The target is a bacterial protein containing a DUF2200 domain, and the sequence used may cover only one domain of it. Its binding site spans helical surfaces and a short connecting loop.

Target sequence: MRQSVFDMKFAKIYPALVQKAERKGRIRAEVDEITAWLTGYSFTQIEEALSSDITYGDFLSNAPAYNSRAELIKGKVCGVQVETIEDPLMKRVRQLDKLVDELAKGKSLEEIKR

Starting binder, a 121-residue nanobody: QWQLVESGGGLVQAGGSLRLSCTASGFSIKYYPMGWYRQTAGNEREWVALIGSFGTTNYADSVKGRFTISRDNAKNTVYLQMNSLKPEDTAVYYCTASTGIEGRGGASLYWGQGTPVTVSS

Predicted structure:
Amino acid sequence: MRQSVFDMKFAKIYPALVQKAERKGRIRAEVDEITAWLTGYSFTQIEEALSSDITYGDFLSNAPAYNSRAELIKGKVCGVQVETIEDPLMKRVRQLDKLVDELAKGKSLEEIKR
Amino acid sequence: QWQLVESGGGLVQAGGSLRLSCTASGFSIKYYPMGWYRQTAGNEREWVALIGSFGTTNYADSVKGRFTISRDNAKNTVYLQMNSLKPEDTAVYYCTASTGIEGRGGASLYWGQGTPVTVSS
């Protein structure tokens, strides 16, 4: 049985995103900061989502103030050119993936937060 | 004000076990990746193990299956359980906390003082 990323629990995916950054010496607070910048969630709301059964799809689609500057996120992640993605929810998935990839590659928070 | 203090090192025979502890003060470890490095005479420090803030562990190939890193956030302490010790494991073992990156590339680590481990044949 194949499960889409949208149906996976946020509480299972977000630790994996944090792990990607931590392997390169970044810290959870930095992942929380770029996630808050991208989605409009507060740090408290991210923590609440981690304690709940919310799916990753619902987390991204329910973002309270998704940043309009996400349009400036361009380039490849996971073999995909982010700016060419047509499905709006999949684009949000890859936008966060791209920001975490940039953290892992050593970019400053100022460079990441367009 | 940050401090990492290692303990539990000593002399042990090959095949034996030791458990190292690292107690932090001045900060809560629960928000930080924690790790262990070791240094043998005449060599640079070598990464051994890492445990992420959510508990995911990673190990150097040379210790996989023999060493286990763990954390007890309530005690503000990280452990390294070392089993099936070999003379090659003789080193000073250092506890680390990852502190992130400030404005440039490259990871920053906070270091403990080290605890010596000697494995005799």

The site centres on target loop G25–I27, flanked by helical residues including P15, V18, E22, R28 and E30. All structures and outcomes here are computed, and none comes from an experiment. Each round mutates the baseline, the best binder so far. Numbering is sequential along each chain and follows no antibody scheme; CDR1–3 are the nanobody's binding loops.

## Round 1: F54I and G100E

Binder F54, in CDR2, rests against target P15, V18, R28 and L50, while G100, in CDR3, shares a backbone hydrogen bond with target G25. Together, F54I and G100E are predicted to weaken binding greatly. No reliable pose emerges; lost aromatic packing or crowding at position 100 could be responsible.

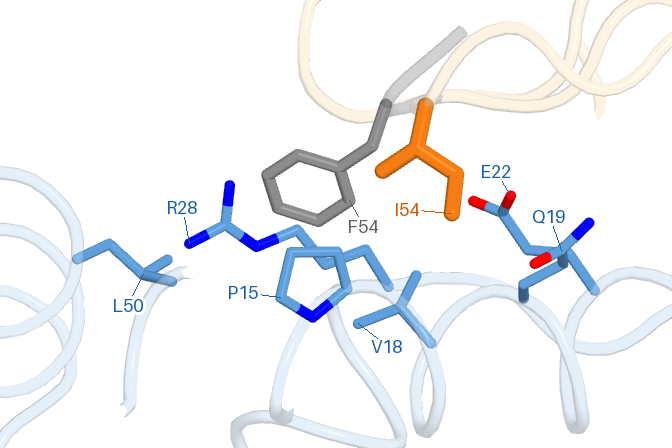
F54I beside target P15, V18, R28 and L50, with the old side chain gray, the new one orange and target residues blue. Throughout, dashed lines are the polar contacts of just the one model drawn; a bond that most other predictions lack is treated as absent in the text.

## Round 2: S98A and G105S

In CDR3, S98 grazes target G25 and I27, and G105 grazes target G106. Predicted binding is essentially unchanged by S98A and G105S, so the baseline stays. A98 still brushes target I27 and S105 has no lasting contact, suggesting that neither original residue contributes much.

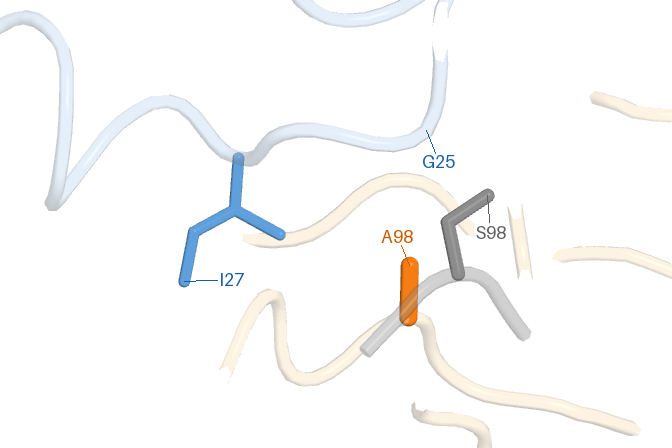
S98A beside target G25 and I27.

## Round 3: T56L and N58K

These CDR2 mutations replace T56, which lies against target Q19, and N58, which skims target Q19 and R23. The model finds the variant about as likely to bind, and it is not kept. L56 still meets Q19, K58 has no steady partner, and binder I101 gains contact with target E30, apparently without net benefit.

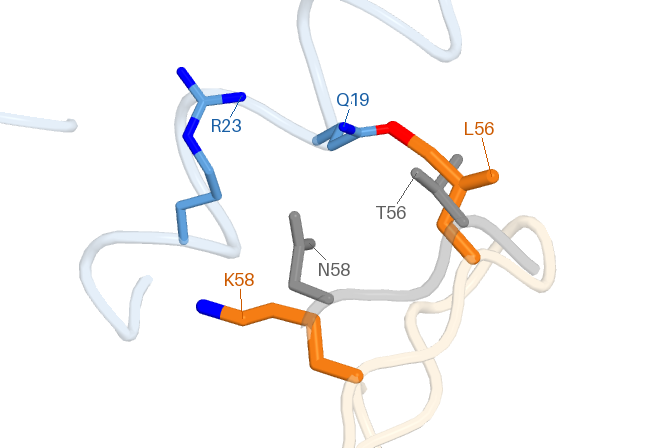
T56L and N58K near target Q19 and R23.

## Round 4: Y31R and F54Y

Y31R replaces a CDR1 residue lightly touching target R28, and F54Y adds a hydroxyl to the ring against target P15, V18, R28 and L50. The pair is predicted to weaken binding. The pose is uncertain, though repulsion from R28 or a hydroxyl in largely nonpolar surroundings may contribute.

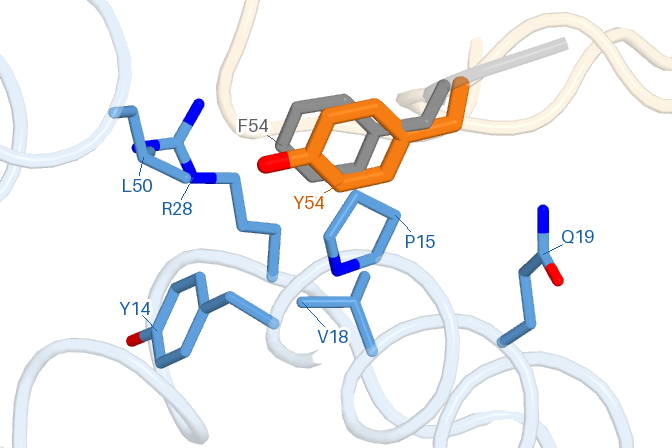
F54Y among target P15, V18, R28 and L50.

## Round 5: I101L

In CDR3, I101 leans on target R26. I101L alone is predicted to strengthen binding and enters the baseline. Leucine meets the same residue, so the contacts do not explain the gain; its different branching may fit the arginine better.

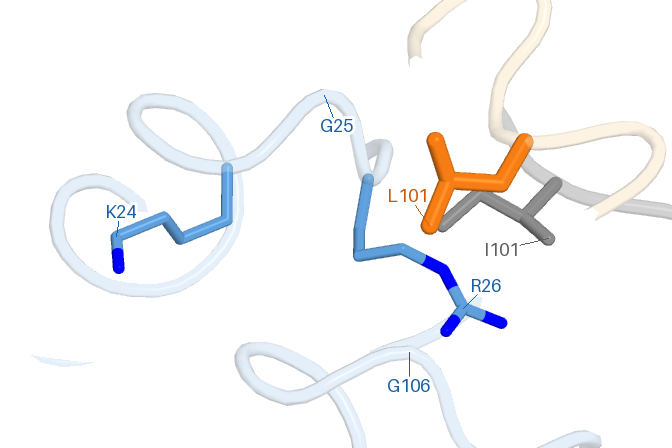
I101L near target K24, G25 and R26.

## Round 6: Y32V and S53R

Y32, in CDR1, covers target I27. S53, in CDR2, hydrogen-bonds to target E22 through both backbone and side chain, and touches target R28. With Y32V and S53R, the nanobody is far less likely to bind, by the model. It has no dependable pose; arginine may be too large for the serine's place, and valine too short to cover I27.

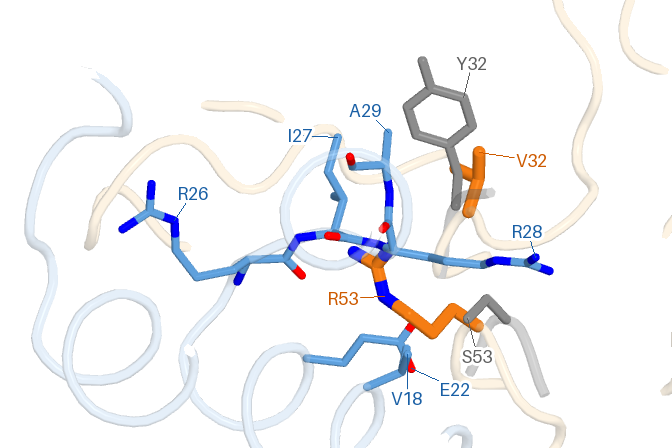
S53R and Y32V overlaid on the earlier design's pose, near target E22, I27 and R28.

## Round 7: S53E and T99I

S53E changes the hydrogen-bond partner of target E22, while T99I changes a CDR3 residue brushing target I27. Predicted binding weakens sharply. The model cannot place the binder reliably, plausibly because two glutamates would repel where serine donates a hydrogen bond.

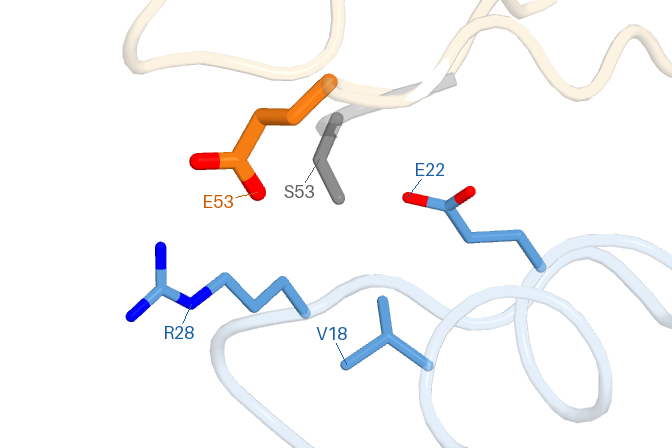
S53E beside target V18, E22 and R28.

## Round 8: P33Q and S53Y

P33, in CDR1, sits against target E22 and I27, and binder S53 bonds to the same glutamate. P33Q with S53Y is predicted to weaken binding severely. No clear pose results. Tyrosine may crowd E22, although its effect cannot be separated from that of the glutamine.

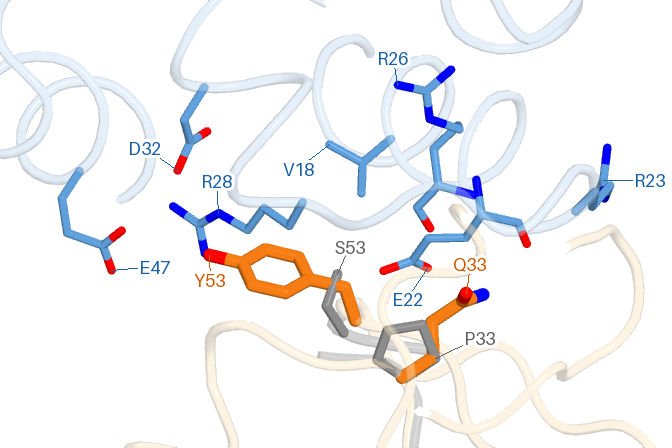
P33Q and S53Y overlaid on the earlier design's pose, near target V18, E22 and R28.

## Round 9: Y32W and S53Y

Y32W enlarges the ring on target I27, and S53Y again replaces the serine at target E22. The model rates this variant much less likely to bind. Its placement is unresolved, consistent with limited room at position 53, though tryptophan may also interfere.

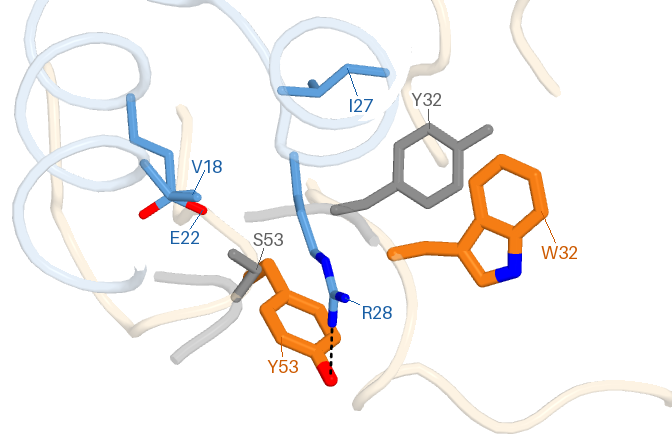
S53Y and Y32W near target E22, I27 and R28.

## Round 10: Y32I and G100F

Y32I removes the ring on target I27, and G100F replaces a glycine that now only skims target G25, I27 and E30. A large weakening of binding is predicted. Without a trustworthy pose, lost packing and excess bulk beside the target loop both remain possible causes.

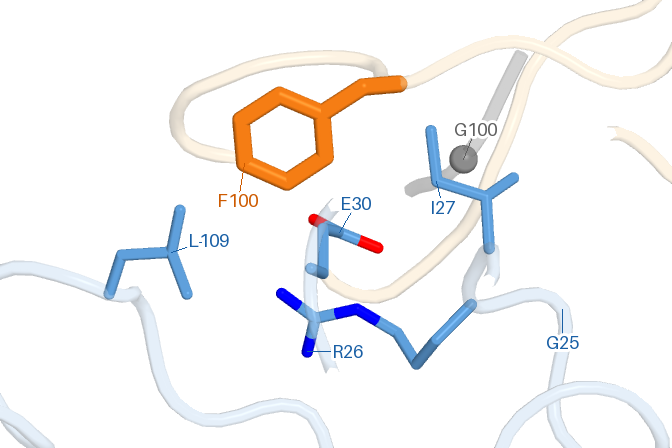
G100F overlaid on the earlier design's pose, near target G25, I27 and E30.

## Round 11: G100N and L101Y

Binder G100 lies loosely by target G25, I27 and E30, and L101 rests on target R26. G100N with L101Y makes binding less likely, by the model. N100 only grazes R26 and E30, and Y101 holds no steady contact, so the lost leucine packing appears uncompensated.

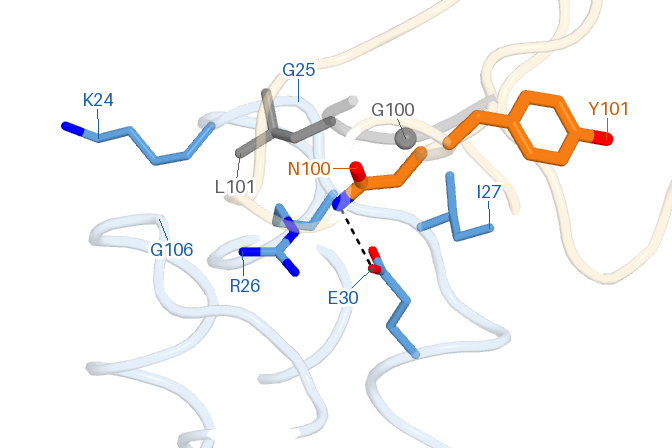
G100N and L101Y near target G25, R26 and E30.

## Round 12: G100K

G100K alone replaces the glycine near target G25, I27 and E30. It is predicted to weaken binding. Lysine contacts I27 and E30 and forms a salt bridge with target E33, but binder T56 and L101 lose target Q19 and R26, respectively. Accommodating the long side chain seems to cost more than it gains.

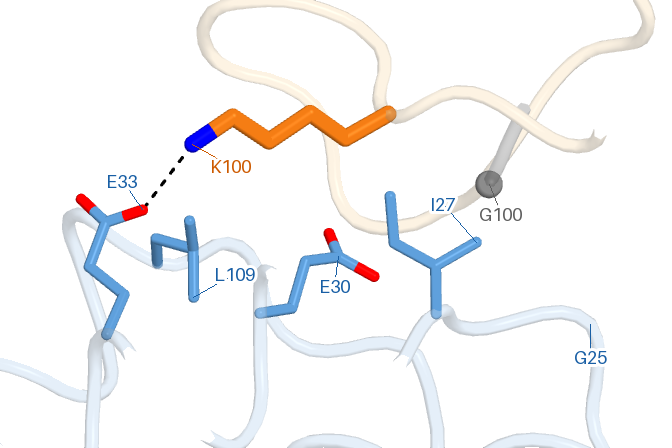
G100K near target I27, E30 and E33.

## Round 13: G100Y

G100Y puts a ring at the same lightly engaged position. Again, the model makes binding less likely. Tyrosine lies against target E30, while the contacts with target Q19 and R26 disappear as they do with lysine, pointing to size more than charge.

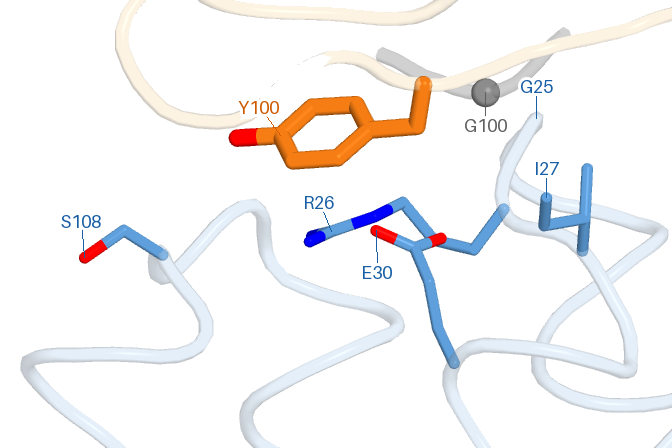
G100Y near target R26, I27 and E30.

## Round 14: K30N and F54I

K30, in CDR1, forms a salt bridge with target E47, and F54 occupies the patch of target P15, V18, R28 and L50. K30N with F54I is predicted to weaken binding greatly. No convincing pose remains. The shared F54I and similar result in round 1 suggest that the ring matters, although neither round isolates it.

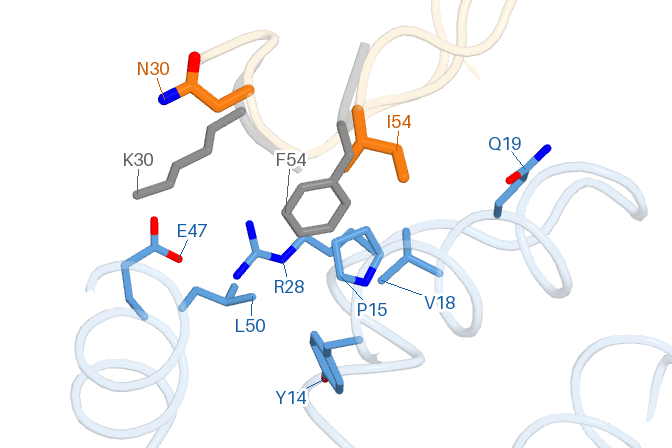
F54I and K30N near target P15, V18, E47 and L50.

## Round 15: P33R and G100S

P33R replaces the proline on target E22 and I27, and G100S the glycine skimming target G25, I27 and E30. The pair is predicted to strengthen binding, and both are carried forward.

R33 lies against E22 and hydrogen-bonds to its backbone, while S100 hydrogen-bonds to target R26 and E30. Binder Y31 gains contact with target A29, though K30 loses its salt bridge and L101 its packing. The new bonds probably outweigh these losses, with serine small enough to fit, but neither mutation can be credited alone.

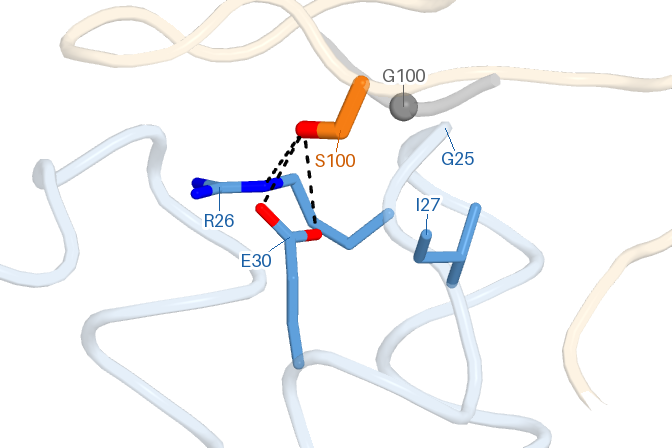
G100S beside target G25, R26, I27 and E30.

## Round 16: Y31E and S98W

Binder Y31 now rests on target R28 and A29 and shares a backbone hydrogen bond with R28; S98 brushes target I27. Y31E with S98W leaves the design far less likely to bind, by the model.

E31 keeps the backbone bond but loses the packing and approaches target D32, while W98 still only brushes I27. Lost packing and charge repulsion may outweigh new backbone hydrogen bonds from binder L101 to target R26 and binder G103 to target G106.

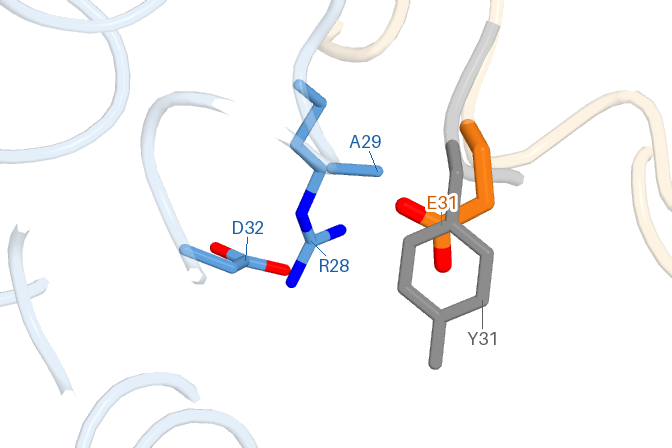
Y31E beside target R28, A29 and D32.

## Round 17: L101N and G106Q

In this baseline's CDR3, L101 has no stable contact, and G106 grazes target K24 and G25. L101N with G106Q is predicted to strengthen binding greatly, giving a new baseline.

N101 hydrogen-bonds to the backbone of K24, and lies against G25 while pairing with it backbone to backbone. Q106 has no lasting contact. A compact amide plausibly suits the loop's exposed backbone, although an indirect contribution from Q106 cannot be excluded.

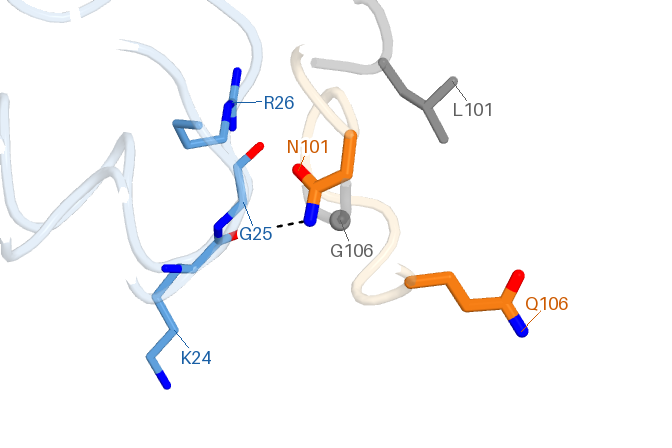
L101N and G106Q near target K24, G25 and R26.

## Round 18: S53T and G103D

S53T adds a methyl group to the serine at target E22 and R28, and G103D replaces a CDR3 glycine skimming target R26 and G106. Binding is predicted to be much weaker. The pose is undetermined; even threonine may crowd position 53, or aspartate may disturb the shape of CDR3.

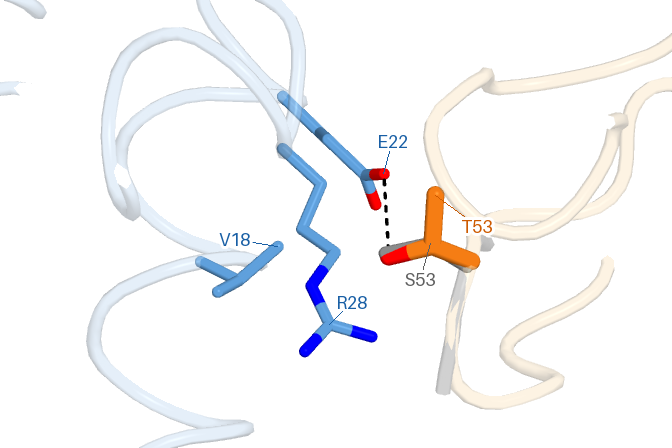
S53T beside target V18, E22 and R28.

## Round 19: F54Y and S100K

Binder F54 contacts target P15, V18, R28 and L50, while S100 touches target I27 and hydrogen-bonds to target E30. F54Y with S100K is predicted to weaken binding, so the baseline stands.

The pose shifts. Y54 hydrogen-bonds to R28 but leaves L50, and K100 meets target A29 and E30 and forms a salt bridge with target E33. CDR1 gains contacts with target A29 and E47, yet binder R33 loses its packing on target E22 and N101 loses both hydrogen bonds, probably the greater cost.

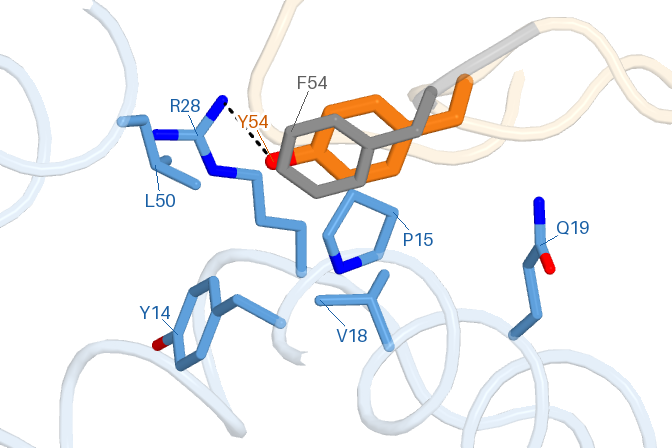
F54Y among target P15, V18, R28 and L50.

## What the predictions favor

The best design comes from round 17. It differs from the start by P33R, G100S, I101N and G106Q, has a confidently modelled interface, and is predicted to bind far more strongly.

Final sequence: QWQLVESGGGLVQAGGSLRLSCTASGFSIKYYRMGWYRQTAGNEREWVALIGSFGTTNYADSVKGRFTISRDNAKNTVYLQMNSLKPEDTAVYYCTASTSNEGRGQASLYWGQGTPVTVSS

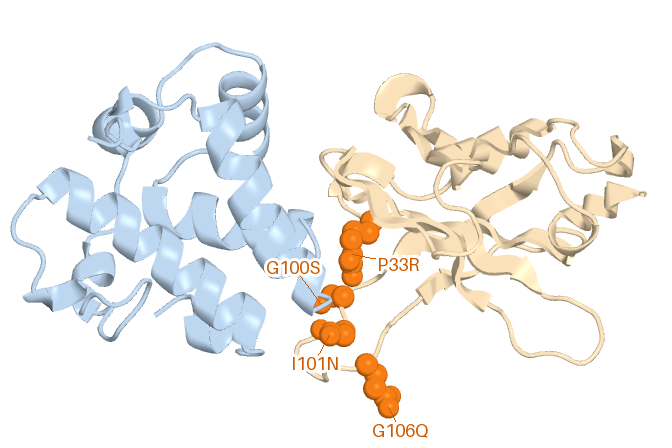
The final complex, with the target pale blue, the binder pale orange and side chains that differ from the start as orange spheres.

The predictions favor aromatic packing combined with close hydrogen bonding around the target loop. Binder F54 covers target P15, V18, R28 and L50, Y31 lies on target R28 and A29, and Y32 on target I27. Target E22 is held by a small serine at binder position 53 and an arginine at 33. In CDR3, compact polar residues suit the site: serine at 100 for target E30, and asparagine at 101 for the backbone of target K24 and G25.

The predictions most directly disfavor bulk at binder position 100, even when it adds a salt bridge. Paired mutations also argue against replacing S53, F54 or the tyrosines at 31 and 32, and against placing an acidic side chain beside target E22 or D32.